Mutating a nanobody against a Burkholderia acyl carrier protein

The target was an acyl carrier protein from Burkholderia, a member of the family of small proteins that shuttle acyl intermediates between enzymes. Its site was largely helical, with hydrophobic side chains bordered by charged and polar ones. All structures and binding outcomes described here were predicted by computer, not measured.

Target sequence: MEIEKSIAEFLKRNSGSDEIISADDVFRSGLVNSLFAMQIVMFVQREFEIVISDADLTIDNFKNFEAIVDLVRRKRGGRVVTA

Starting nanobody: QVQLVESGGGLVQAGGSLRLSCAASGRGFSKYAVGWFRQAPGKERDIVAAINHDGSETYYADSVKGRFTISRDNAKNTVYLQMNSLKPEDTAVYYCNALRLDYDSNRIYPSWGQGTQVTVSS

Co-folded model of the target and the binder:
Amino acid sequence: MEIEKSIAEFLKRNSGSDEIISADDVFRSGLVNSLFAMQIVMFVQREFEIVISDADLTIDNFKNFEAIVDLVRRKRGGRVVTA
Amino acid sequence: QVQLVESGGGLVQAGGSLRLSCAASGRGFSKYAVGWFRQAPGKERDIVAAINHDGSETYYADSVKGRFTISRDNAKNTVYLQMNSLKPEDTAVYYCNALRLDYDSNRIYPSWGQGTQVTVSS
Repeated sequence: MEIEKSIAEFLKRNSGSDEIISADDVFRSGLVNSLFAMQIVMFVQREFEIVISDADLTIDNFKNFEAIVDLVRRKRGGRVVTA
Repeated sequence: QVQLVESGGGLVQAGGSLRLSCAASGRGFSKYAVGWFRQAPGKERDIVAAINHDGSETYYADSVKGRFTISRDNAKNTVYLQMNSLKPEDTAVYYCNALRLDYDSNRIYPSWGQGTQVTVSS
């Protein structure tokens, strides 16, 4: 719930478009460029305190709203760091 | 493909300024977004600033807003990072990066330069 709201607000604010939330592939559609991919990675790492590794850097993980939400959920569920 | 070379790092006192350069070779550099990242010892590589392909949009990490300015020079295929009001916590190796999307492999590949050291003494 909060994850989805935070990601949606970030995407809308930084793209200026509600269409980014429903797009199947934001990069092929031309809604964003690779700069936006950089911004998404840094946002999710800071906002949700997760680490995005080289293995996570796939187009399928970042291409749309649902993909980014699923990635964050997987990284939070699998990476709880207490030390 | 884009090849990136950073320069302009060095030792500077707190409050000072440096300008980093990211020179690109290869056709089509003006089609790529470019980011500056930094990595301090024992820390992960963090984005500092980024600029889109035509310079119309920029991004700054909160820690550098108001102090750093990213720009690009069309005549030289170069992206710059002007760093003012430097602090000891800005000490890091600074890298420039261009992202390449590869749909055949479903991968996002960063092209990284070699890095340039910035050391800010107190």

Residues were numbered sequentially along each chain, without an antibody numbering scheme. Initially, the nanobody's CDR1 and CDR2 loops lay near target S34, L35 and Q39, while CDR3 reached target F27 and ran alongside the stretch from L57 to F62. Each mutant was made from, and compared with, the best design so far, termed the parent sequence.

The first mutation, R107L, replaced a CDR3 arginine that hydrogen-bonded to the backbone of target D54 and L57. With it in place, predicted binding was weaker than for the parent sequence. Leucine only grazed target L57, T58 and I59, and binder Y103 lost its contact with target D25. A hydrophobic side chain with little to pack against may have been ill suited to this polar edge.

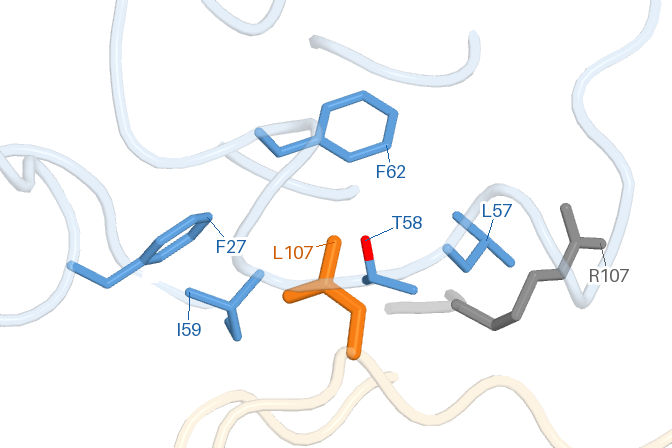
R107L near target L57, T58 and I59, with the old binder laid onto the new pose; in the close-ups, the old side chain is gray, the new one orange and the target blue. Only one of the repeated predictions is pictured each time, with dashes for its possible hydrogen bonds; some don't hold up in repeat predictions, and the text doesn't count them.

The neighbouring binder residue, N106, paired backbone to backbone with target I59 and also hydrogen-bonded to target I59 and D60. Its mutation N106H was predicted to be binding-neutral. Histidine kept only the backbone pairing, suggesting that the asparagine side chain was replaceable.

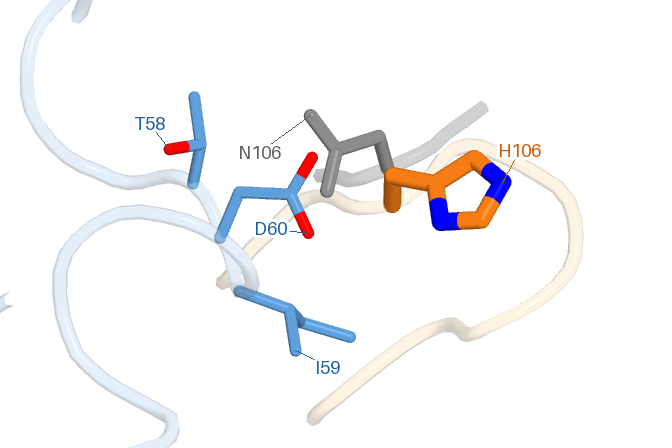
N106H beside target T58, I59 and D60.

L99R put a charge in CDR3 where leucine had packed against target A37 and M38. In the model, this left the interface about as strong as before. Arginine met the same residues, its aliphatic stem probably standing in for leucine.

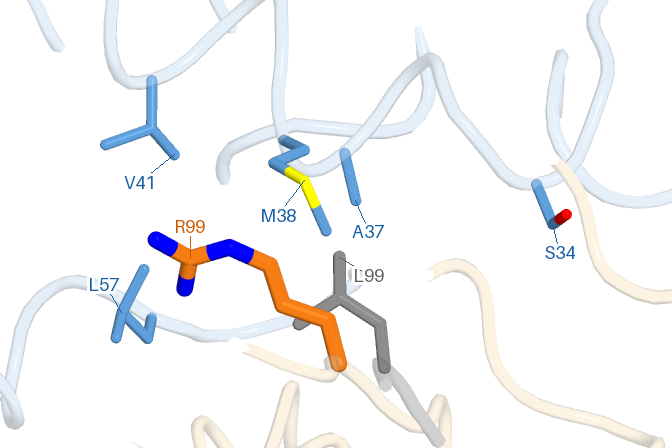
L99R with target S34, A37 and M38.

R107S shortened the side chain that reached the backbone of target D54 and L57. Computed binding strength seemed level with that of the parent sequence. Serine made scant contact, while binder framework residues R45, I47 and W112 gained packing on target M42, Q39 and M38, respectively. Arginine's hydrogen bonds thus appeared dispensable, and their loss alone was unlikely to explain the leucine result.

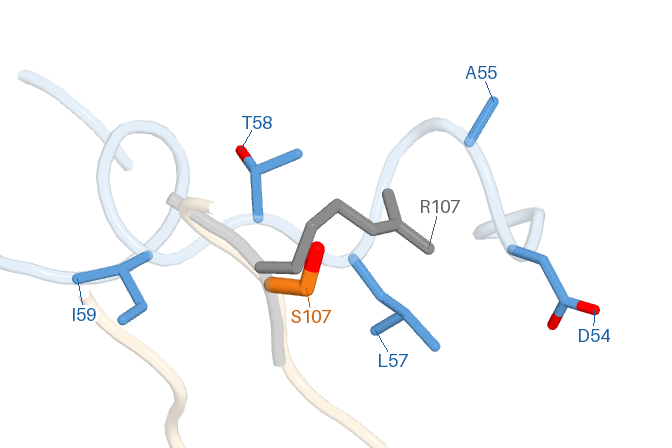
R107S with target D54, L57 and I59.

N106G removed the side chain that bonded to target I59 and D60. Judged against the parent sequence, the mutant's predicted hold was neither firmer nor looser. The backbone pairing survived, and binder R107 gained a hydrogen bond to the backbone of target A55 and packing on T58, perhaps in compensation.

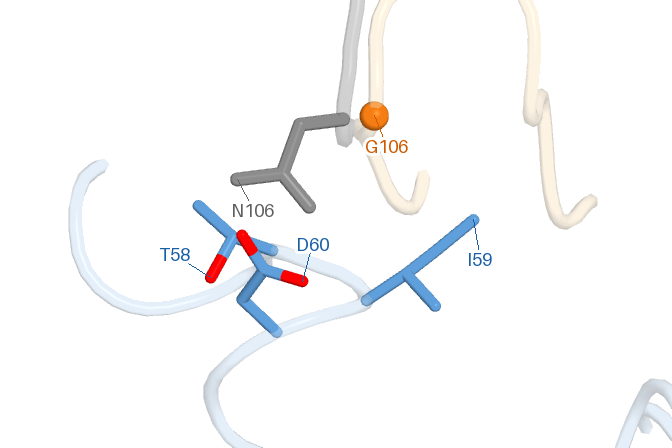
N106G alongside target I59 and D60.

N106W exchanged the same asparagine, with its bonds to target I59 and D60, for a large aromatic residue. The modelled interface was likely worse than that of the parent sequence. Tryptophan kept the backbone pairing and packed on target R28 and I59, but binder L101, Y103 and R107 all lost contacts. Its bulk may have disturbed the seating of the loop.

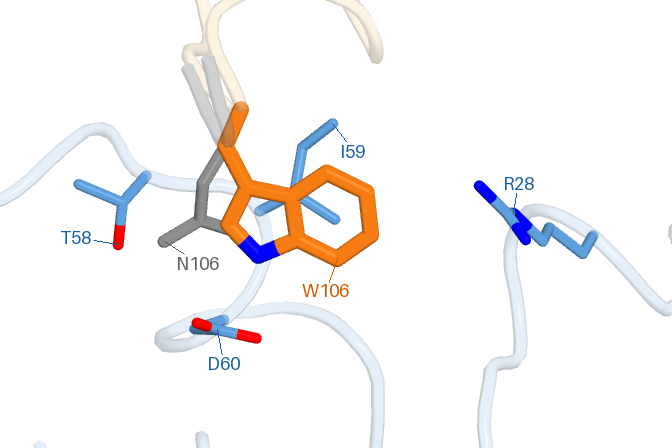
N106W with target R28, I59 and D60.

In CDR3, Y103D replaced a tyrosine that hydrogen-bonded to target D25 and packed against D25, R28 and I59. With aspartate there, predicted binding was about the same as for the parent sequence. The new residue merely brushed target I59, but binder D46 formed a salt bridge with target R46, and binder E57 contacted target N33 and L35. Either these gains offset the loss or the tyrosine had contributed little overall.

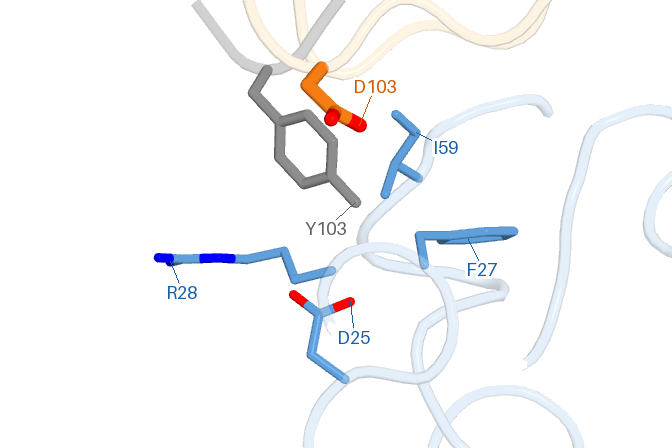
Y103D among target D25, F27, R28 and I59.

N52V altered a CDR2 asparagine that rested on target L35. For this binder, it neither helped nor hindered computed binding. Valine lost that packing and only skimmed target N33, so its hydrophobicity apparently went unused.

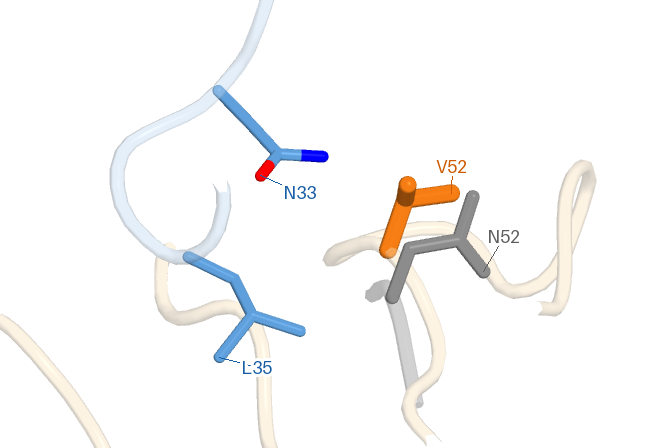
N52V near target N33 and L35.

L99H placed an imidazole ring where leucine had touched target A37 and M38. The model left the strength of the interface essentially unchanged. Histidine packed on target S34 and L35 and hydrogen-bonded to their backbone, while binder P110 took up contact with target M38. The exchange of contacts seemed to be an even one.

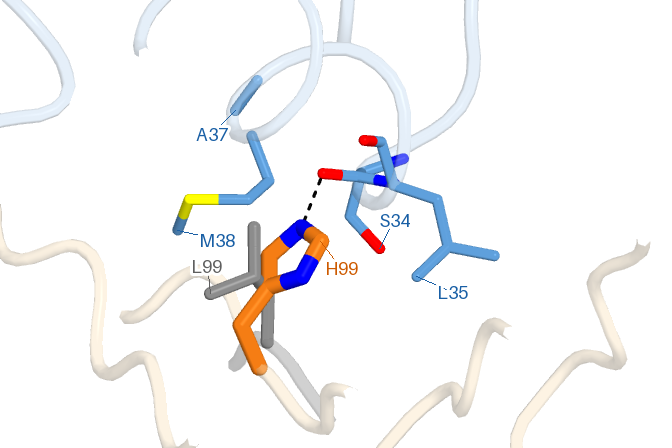
L99H with target S34, L35, A37 and M38.

R107K retained the positive charge of the arginine bonded to the backbone of target D54 and L57. Predicted binding strength seemed on a par with the parent sequence. Lysine lost those bonds and made only glancing contact. Like serine, it suggested that a polar residue sufficed here.

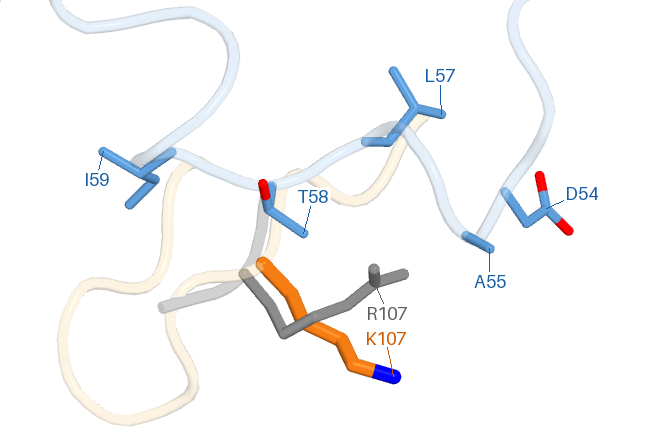
R107K with target D54, L57 and I59.

Y103F removed the hydroxyl from the tyrosine that bonded to target D25 and also lay against R28 and I59. The mutant's predicted hold on the target was much firmer, and it became the parent sequence. Phenylalanine packed on target F27, R28 and I59, and its backbone hydrogen-bonded to R28. Freed of a polar group that is costly to bury, the ring probably settled better into this hydrophobic patch. Binder D46 and E57 also gained contacts, but these had appeared with Y103D without benefit.

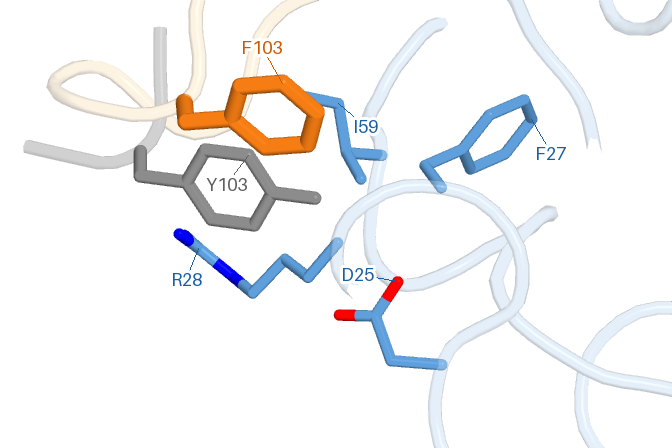
Y103F among target D25, F27, R28 and I59.

On this background, Y59R replaced a CDR2 tyrosine that packed against target Q39. The computed interface was likely poorer than that of the parent sequence. Arginine hydrogen-bonded to target Q39 and the backbone of N14, but exposed bonds from a flexible side chain presumably did not make up for the ring's packing.

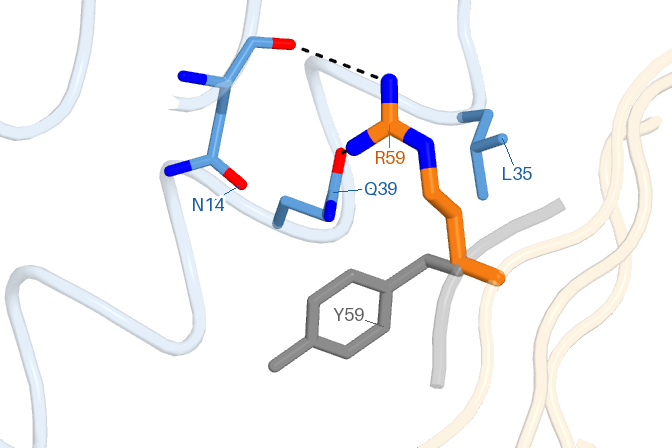
Y59R with target N14, L35 and Q39.

N106G was then made in the presence of F103, again removing the asparagine's contacts with target D60. With glycine in place, predicted binding was weaker than for the parent sequence, which retained N106. The backbone pairing with target I59 persisted, but binder L101 no longer packed on I59, and binder R107 gained nothing this time. Tolerance of a flexible glycine appeared to depend on the rest of the loop.

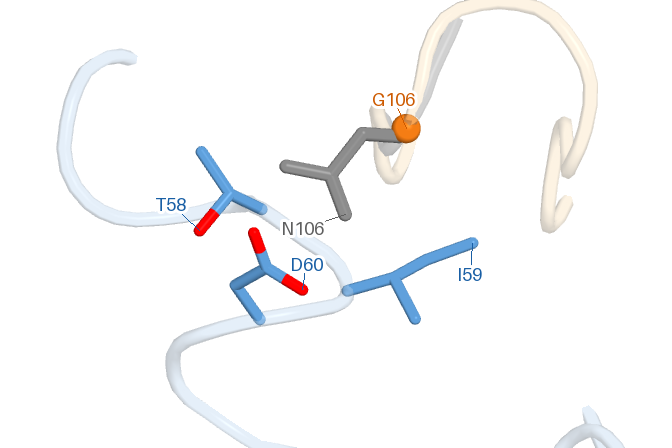
N106G in the F103 background, beside target I59 and D60.

P110R replaced a CDR3 proline that packed on target L57. It was predicted to help binding greatly and was carried forward with Y103F. Arginine kept the L57 packing, formed a salt bridge with target D54 and hydrogen-bonded to the backbone of target I52. The backbone of binder L101 also gained a bond to target S34. Arginine probably suited this spot because its stem could cover a hydrophobic residue while its charged tip reached an acidic one.

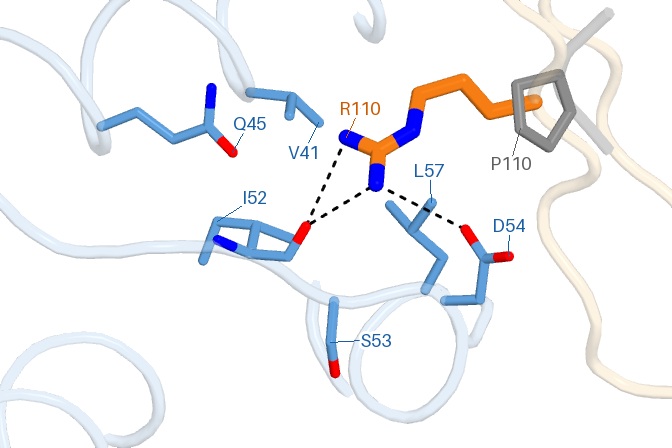
P110R with target I52, D54 and L57.

G35V added a branched side chain at the end of CDR1, where glycine had lain just within reach of target M38. The model indicated a much weaker interface. Valine scarcely met target L35, while binder E57, Y59 and L101 lost contacts with target L35, Q39 and S34, respectively. The added bulk may have shifted the binder away from this helix.

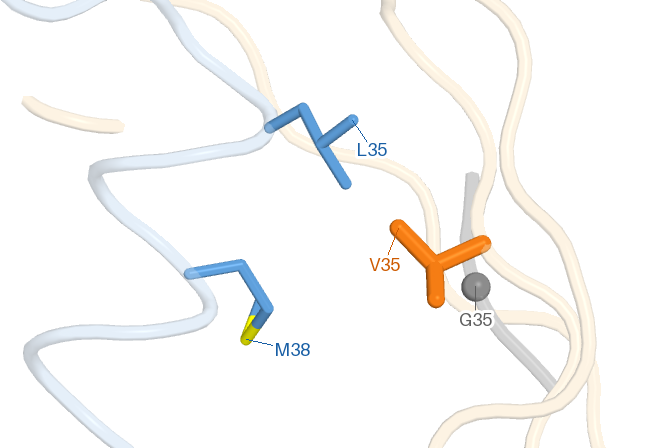
G35V near target L35 and M38.

R100K exchanged basic residues at a CDR3 position in marginal contact with target S34. Computed binding strength seemed level with the parent sequence. Lysine was equally peripheral, which probably explained the lack of effect.

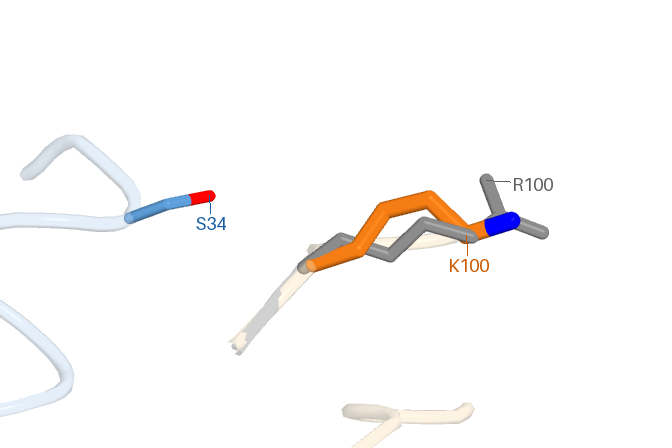
R100K near target S34.

N106R introduced a positive charge where asparagine had bonded to target I59 and D60. Against the parent sequence, the predicted hold was neither firmer nor looser. Arginine kept the backbone pairing, packed on target I59 and formed a salt bridge with D60, while binder L101 lost its packing on I59. The gains and losses may have cancelled.

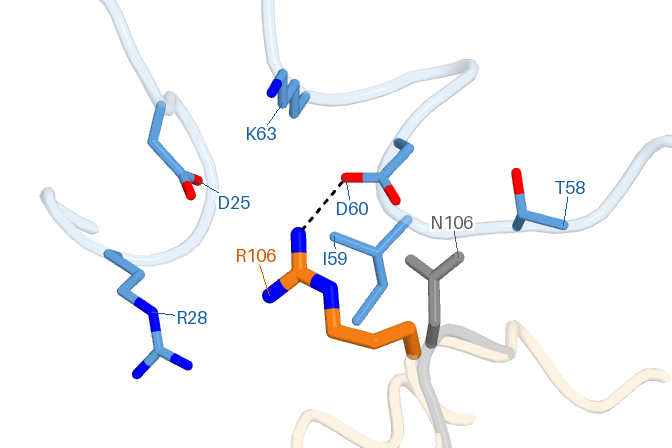
N106R with target R28, I59 and D60.

The best design overall was Y103F/P110R, which had a confidently modelled interface and was predicted to bind far better than the starting nanobody.

Final nanobody: QVQLVESGGGLVQAGGSLRLSCAASGRGFSKYAVGWFRQAPGKERDIVAAINHDGSETYYADSVKGRFTISRDNAKNTVYLQMNSLKPEDTAVYYCNALRLDFDSNRIYRSWGQGTQVTVSS

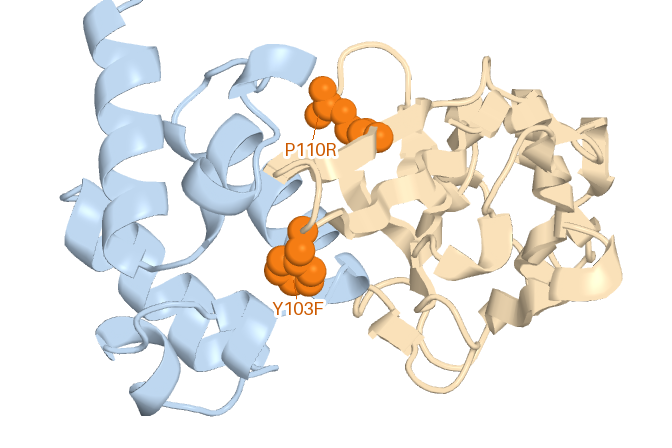
The final complex, with the target in pale blue, the binder in pale orange and the side chains that differ from the start as orange spheres.

For this target, the predictions favored phenylalanine at binder position 103, against target F27, R28 and I59, and arginine at 110, spanning target L57 and D54. Between them, the backbones of binder residues 106 and 108 paired with target I59 and L57. Binder L101 and I108 supplied hydrophobic packing, although neither was mutated. On the helix bearing target L35 and Q39, the predictions favored keeping glycine at binder position 35 and tyrosine at 59.

Binder positions 52, 99 and 100 tolerated the substitutions tried, and 107 accepted polar residues. Asparagine remained a sound choice at 106. The predictions disfavored valine at 35 most strongly, along with arginine at 59, leucine at 107, tryptophan at 106 and, once F103 was present, glycine at 106. New polar bonds alone did not ensure better predicted binding; both large gains came from side chains that also packed on the target's hydrophobic residues.